# A minibinder against an Hsp20/alpha crystallin family protein

The target, an Hsp20/alpha crystallin family protein from Bacillaceae: MMNDHNEHKKADMSEVEKWMEQFFLDPLTSYMDQLTFRIDLYETHTHIIVEALLPDVDPEDIDIVLEDYNMTIAAKKKNKESCSRKIELPFRVADKRVHAHFANGILEVWIDKYRSGNGKKRYIIISE

The starting binder: GEEERQEILDFVIDLLRRRLDEARARAAQFEAESGEPILNINPLPPPPAFAPLLAHFGLDPAEFERRYRELVQ

Backbone model:
Amino acid sequence: MMNDHNEHKKADMSEVEKWMEQFFLDPLTSYMDQLTFRIDLYETHTHIIVEALLPDVDPEDIDIVLEDYNMTIAAKKKNKESCSRKIELPFRVADKRVHAHFANGILEVWIDKYRSGNGKKRYIIISE
Amino acid sequence: GEEERQEILDFVIDLLRRRLDEARARAAQFEAESGEPILNINPLPPPPAFAPLLAHFGLDPAEFERRYRELVQ
């Protein structure tokens, strides 16, 4: 195996990249229970912004439900079972003004920390 | 060997750096949209979350944590 010894000094990074991708999605994923997607949170003085990476998902297959302190984002990916993420916020999100926008495989949910929303348990309409 | 493990560690840190750069670019867009600064950005899992990856590739946890802290400072 001379060429492996002399010509292949770098590790094969494809396995590393695959592992890293899984970590960013859900490093604690149990078998069978979750098809998950990456979520990032950003904060301004007036808003929390939840960004979800949902490639290969149509907006009609995304549901956003606010209940008490929880936001649940559920999505049906092509060729896969539905998956969901529940995000617990430090305030009652069901009471807040929230709007959502989906484009280019990215869902943005803008939660106003101070302005009131429309009810107790809410389904959020996603614009494009 | 040790050279391969160092290359893997460098690659992992570079992927994390690129993820941070992406988050910072998105934060800049959100700042423009909202007219407010983004206050806190940490898009990365905390260091303990990487333990299975570090074990699988034989990477030194202490060295990883040191480089991670430098990255997110």

All structures and binding effects here are computed predictions, and experiments might show something different.

## The binder's loop and first helix

What does I38L, in the binder's loop, do? The modelled interaction gets weaker than with the template, meaning the best design so far. Ile38 rests against the target's Tyr42, whereas the leucine candidate cannot be placed reliably. The two side chains are equal in size, so shape may matter here.

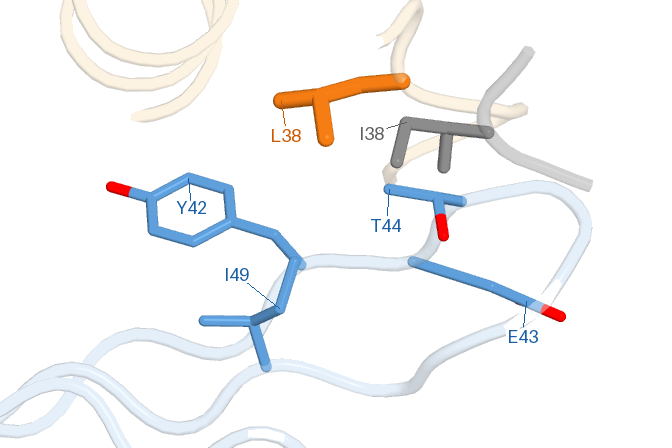
I38L near target Tyr42 and Thr44, with the old side chain gray, the new one orange and target residues blue. In every panel, a dashed line is a polar contact in that particular model; the text goes by what most predictions agree on, which may be fewer bonds.

How about F30R in the first helix, with L44F in the loop? The pair weakens the modelled interaction. Phe30 lies against target Tyr42, Ile49, Glu108 and Trp110, and Leu44 against target Phe24. A charge may sit badly in that largely nonpolar patch around Ile49, but with no dependable pose, either edit could be responsible.

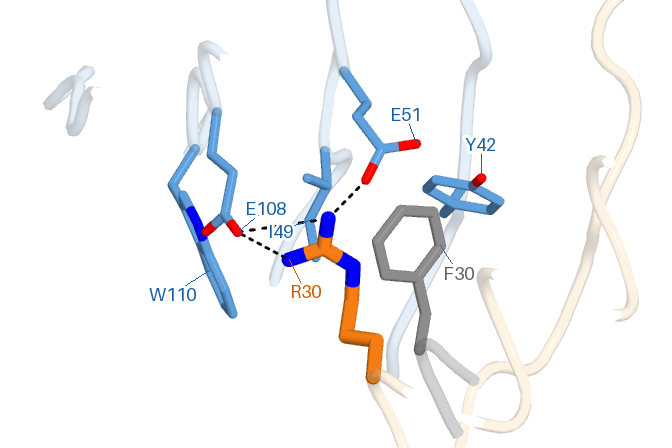
F30R among target Tyr42, Ile49, Glu108 and Trp110.

Does E7G, early in the first helix, matter? The modelled interaction stays about the same. Glu7 only grazes target Ala11 and Met13, so there is probably little to lose, although this candidate's placement is uncertain. The template keeps Glu7.

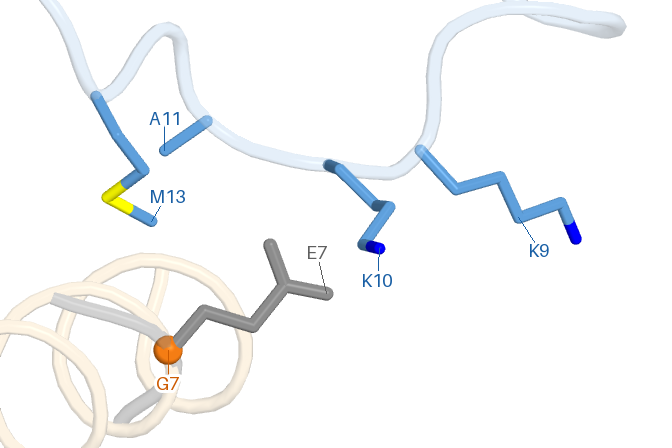
E7G, overlaid on the template's pose, near target Ala11 and Met13.

What follows from E36D in the loop and A49V in the second helix? Predicted strength hardly moves, and neither edit is kept. Like the glutamate, Asp36 hydrogen-bonds to target Thr44 and Thr46 and the backbone of His45 and Thr46, which may explain the tolerance. Val49 settles against target Phe23, while the binder's Ile38 loses touch with target Tyr42.

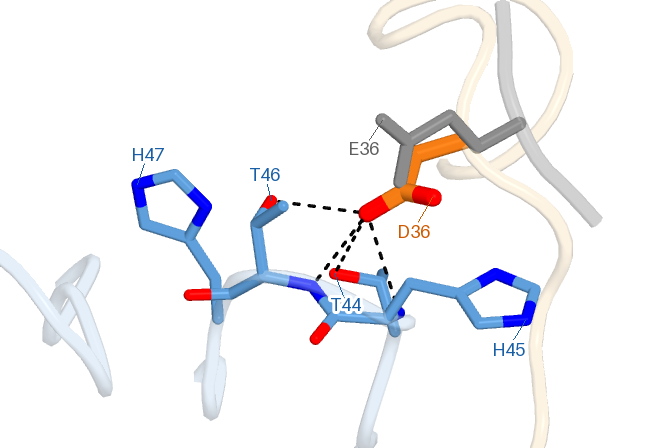
E36D beside target Thr44, His45 and Thr46.

And F30W, together with N40R in the loop? Here the modelled interaction weakens, with no trustworthy pose. Tryptophan may be too bulky for Phe30's place against target Tyr42 and Trp110. However, Asn40 skims target Leu41, Tyr42 and Glu43, and an arginine there could also interfere.

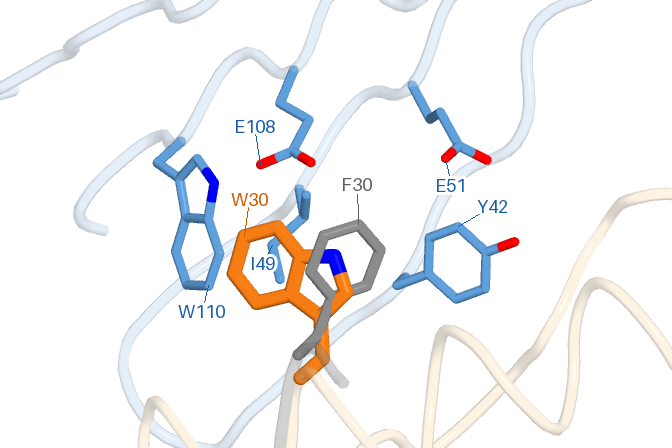
F30W, overlaid on the template's pose, near target Tyr42, Ile49 and Trp110.

What happens with I38N? The result is a weaker modelled interaction, and the binder's position becomes uncertain. Asparagine has a polar amide and lacks isoleucine's branch at the beta carbon, and either difference might unsettle the loop beside target Tyr42.

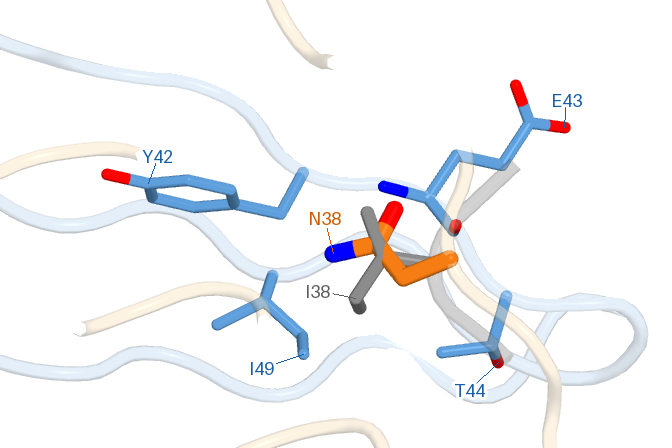
I38N, overlaid on the template's pose, near target Tyr42 and Thr44.

## Along the binder's two helices

How does a candidate fare with V12W in the first helix and L53M in the second? Its modelled interaction is weaker, and no clear pose emerges. Val12 touches target Met20, and Leu53 fits against target Trp19, Met20 and Phe23. Crowding around Met20 is plausible, though this pair alone cannot assign the blame.

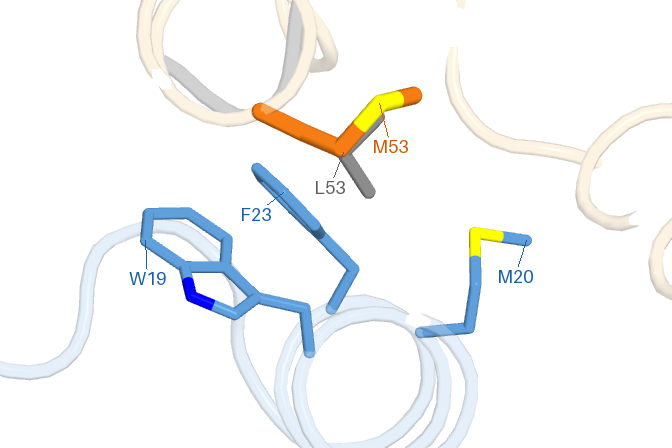
L53M, overlaid on the template's pose, near target Trp19, Met20 and Phe23.

What if the first helix takes both R19S and F30L? The modelled interaction holds roughly level, and the template stands. Ser19 gives up arginine's salt bridge to target Asp40 and its packing on Phe24, but also escapes the like charge of target Arg38. Leu30 keeps target Tyr42 and Ile49, trading Glu108 and Trp110 for Glu51. Gains and losses may cancel.

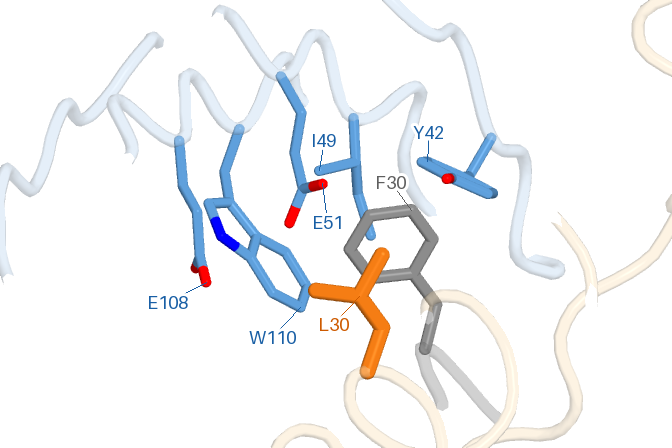
F30L among target Tyr42, Ile49, Glu51 and Trp110.

What does L16H do in the same helix? It leaves predicted strength much as it was and is not carried forward. Leu16's nonpolar contacts with target Met20 and Phe24 disappear, and the binder shifts. Its Ile8 and Phe11 leave target Val16, but its Arg19 pairs with target Asp33 and its Asn42 reaches target Phe24 and Asp40, perhaps compensating.

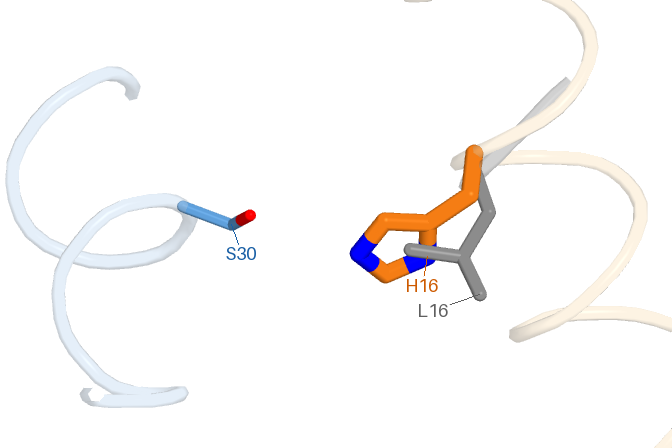
L16H near target Ser30, with the old binder overlaid on the new pose.

Do P45L in the loop and F50Y in the second helix change things? The modelled interaction is essentially unchanged, so both are set aside. Each new side chain leans on target Phe23, but position 50 leaves target Met20 and the binder's Pro52 leaves target Trp19. The packing seems merely redistributed.

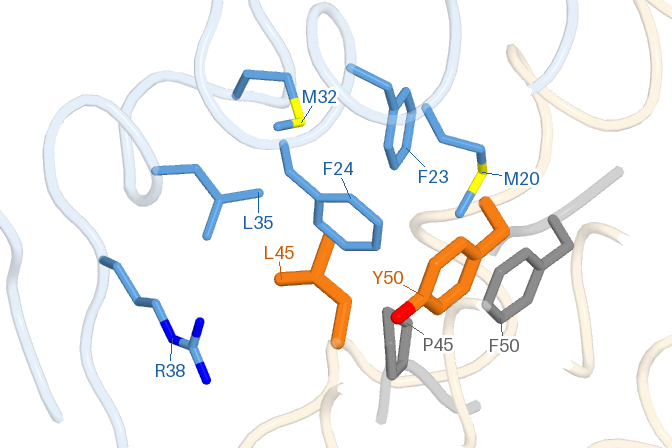
P45L and F50Y near target Met20, Phe23 and Phe24.

What about L53M alone? It makes no real difference to the modelled interaction, and Leu53 stays. Flexible, nonpolar methionine covers the same target residues, Trp19, Met20 and Phe23. That points to V12W as the likely burden in the earlier pair.

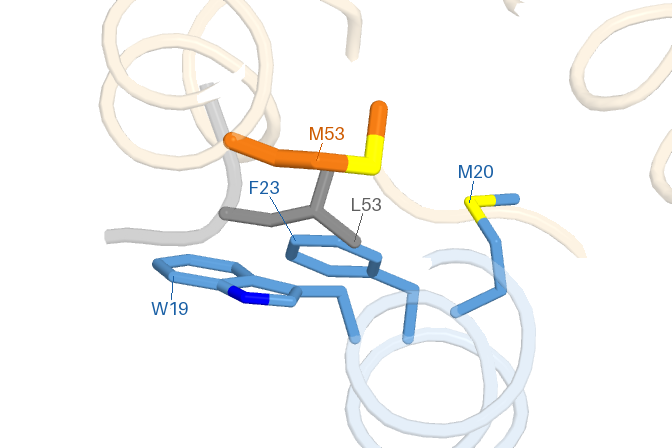
L53M beside target Trp19, Met20 and Phe23.

## Facing the target's strands

How does the loop respond to I38Y with L39Q? The modelled interaction loses strength, and the candidate has no convincing placement. In the template, Ile38 meets target Tyr42, while Leu39 bonds backbone to backbone with target Glu43 and lies along Thr44 and His45. Either a bulky ring or the loss of leucine's packing could disturb this arrangement.

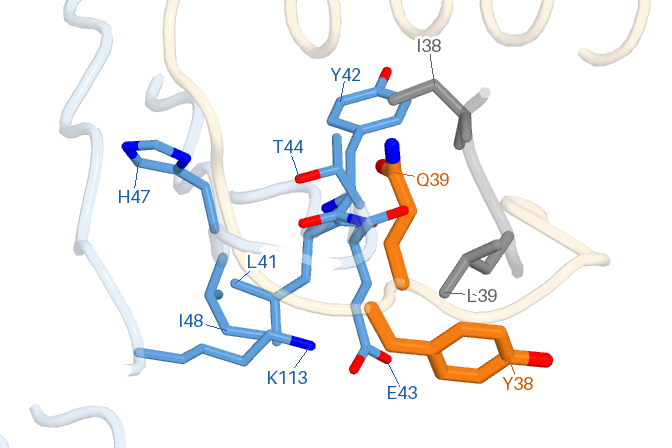
I38Y and L39Q, overlaid on the template's pose, near target Tyr42, Glu43 and Thr44.

What comes of pairing A23I with F30L in the first helix? The modelled interaction gets stronger, and this candidate becomes the template. Ala23 scarcely reaches target Tyr42, but the larger isoleucine presses against it, and Leu30 retains target Tyr42 and Ile49. Since F30L brings no gain alongside R19S, Ile23 may be the contributor, though neither edit is tested alone.

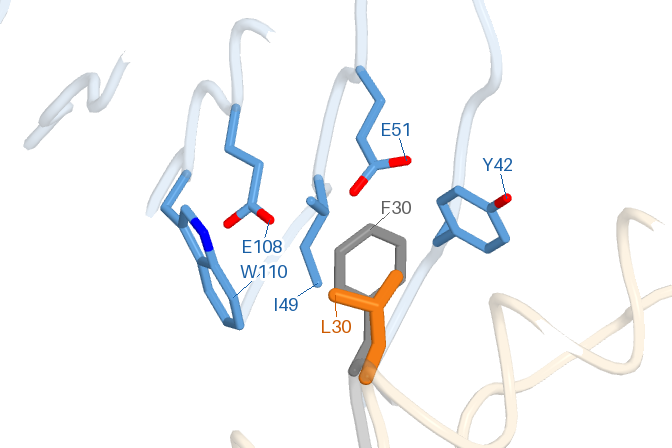
F30L near target Tyr42, Ile49 and Trp110.

Where do R26W in that helix and P37Q in the loop lead? They lead to a weaker modelled interaction and an unresolved pose. Arg26 forms salt bridges with target Glu51 and Glu108, which tryptophan cannot replace. Losing Pro37, which stiffens the loop and touches target His45, may cost something too.

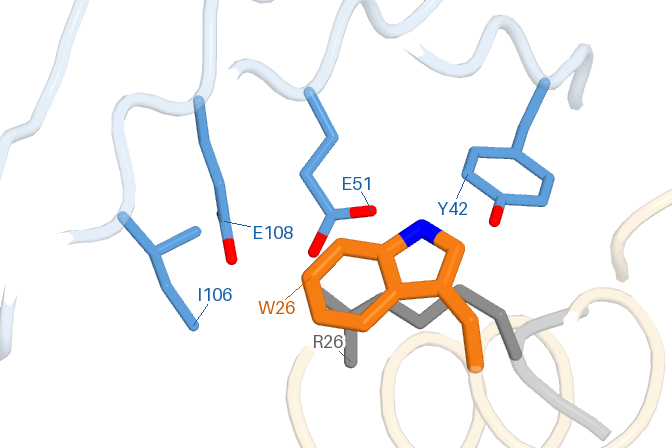
R26W near target Tyr42, Glu51 and Glu108.

What does I38T do in the loop? The modelled interaction becomes far stronger, and the edit joins the template. Thr38 keeps target Tyr42 and adds Thr44. The binder's Leu39 releases target Thr44 and His45, while its Asn40 and Ile41 gain hydrogen bonds to the backbone of target Leu41. Unlike leucine or asparagine, threonine retains isoleucine's beta branch, and its smaller size may let the loop settle along the target's strand.

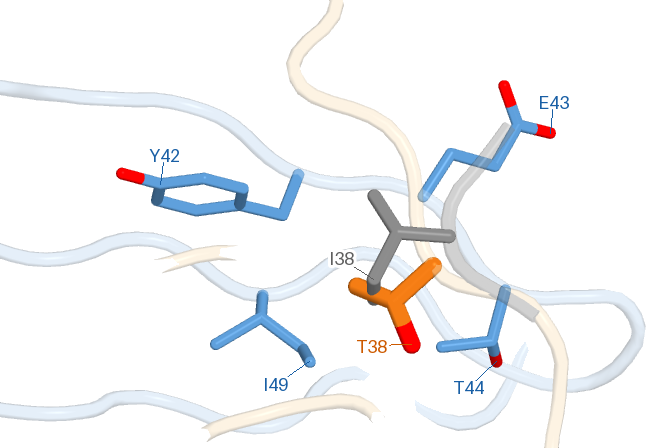
I38T beside target Tyr42, Glu43 and Thr44.

And E33R, late in the first helix, with N40P in the loop? Together they strengthen the modelled interaction, and both enter the template. Glu33 sits near the like charge of target Glu108, whereas Arg33 forms a salt bridge with it. Pro40 loses asparagine's hydrogen bond to target Leu41 but stays on target Tyr42, which the binder's Ile41 now touches and its Thr38 leaves. Matched charges, a stiffer loop or both could explain the gain.

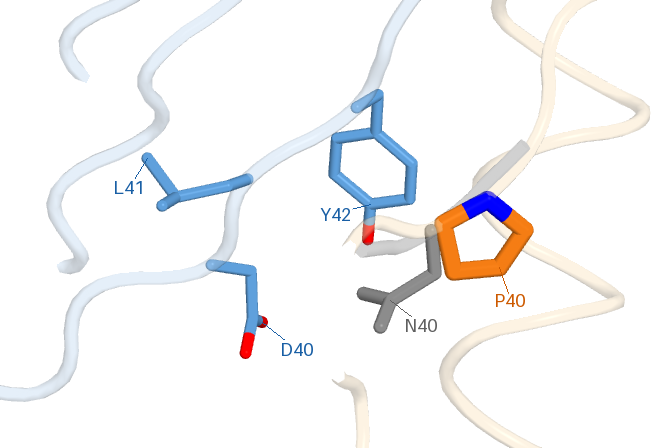
N40P beside target Asp40, Leu41 and Tyr42.

How does the loop edit E36I turn out? The modelled interaction is far weaker. Ile36 touches target Thr44 and Trp110 but cannot make glutamate's hydrogen bonds to the target's Thr44–Thr46 loop. The binder's Arg26 also loses its bridge to target Glu108. Aspartate keeps those hydrogen bonds and is tolerated, so they are probably what matters here.

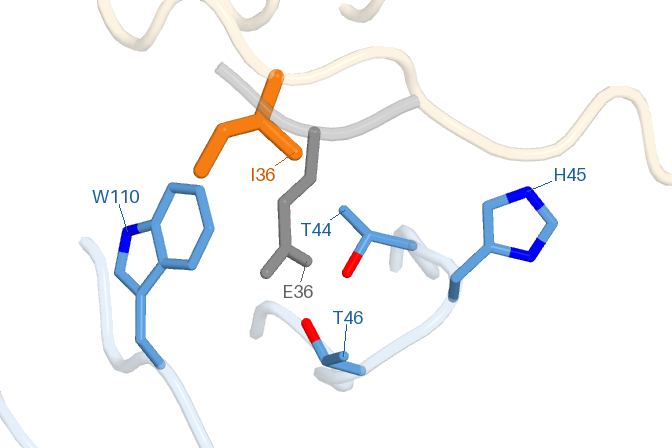
E36I near target Thr44, His45, Thr46 and Trp110.

What if R26Q and A27Y arrive together in the first helix? The modelled interaction weakens sharply, leaving no reliable pose. Neutral glutamine cannot form salt bridges with target Glu51 and Glu108, and tyrosine may not fit where Ala27 meets target Tyr42. The two effects cannot be separated.

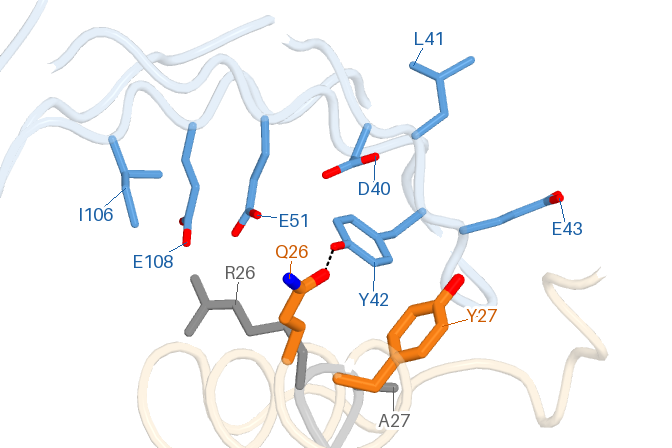
R26Q and A27Y near target Tyr42, Glu51 and Glu108.

## Facing the target's helix

What is the effect of F11I, in the first helix? The modelled interaction stays about level, and the template keeps Phe11. The ring spans target Met13, Val16 and Glu17, while isoleucine reaches only Met13, and the binder's Ile8 loses target Ala11. The contacts do not explain why this costs so little.

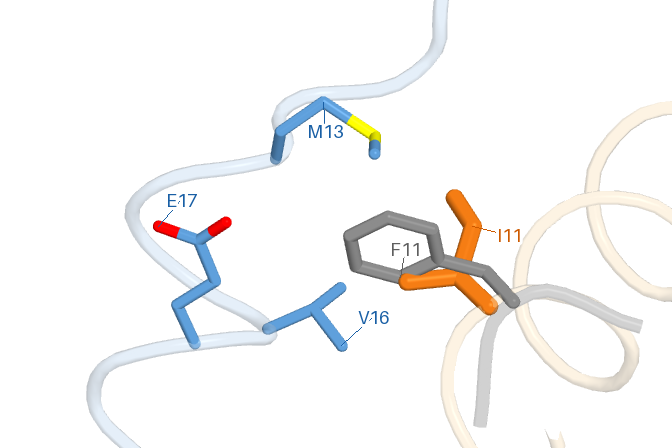
F11I beside target Met13, Val16 and Glu17.

## What this target wants from a binder

The best design carries A23I, F30L, E33R, I38T and N40P, and its modelled interaction is far stronger than the starting binder's.

Its sequence: GEEERQEILDFVIDLLRRRLDEIRARAAQLEARSGEPTLPINPLPPPPAFAPLLAHFGLDPAEFERRYRELVQ

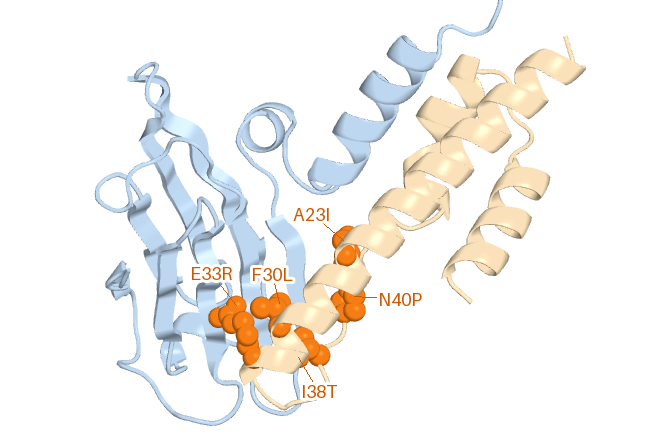
The final complex, with the target pale blue, the binder pale orange and side chains that differ from the start as orange spheres.

Against the target's helical Val16, Trp19, Met20, Phe23 and Phe24, the predictions favor a nonpolar binder face built from Ile8, Phe11, Val12, Leu15, Leu16, Phe50, Leu53 and Phe57. Positions 11, 16, 50 and 53 tolerate the substitutions tried, while great bulk at 12 appears unwelcome.

Around the target's Tyr42, they favor modest nonpolar side chains at binder positions 23, 27 and 30, with arginines at 26 and 33 facing the acidic patch of target Glu51 and Glu108. The binder's loop does best with a hydrogen-bonding acid at 36 and threonine at 38, followed by Pro40 and Ile41 lying along the target's strand.

The predictions argue against isoleucine at binder position 36 and against leucine or asparagine at 38. With less certainty, because these edits come in pairs, they also discourage removing Arg26, placing arginine at 30, or adding larger rings at 27, 30 or 38.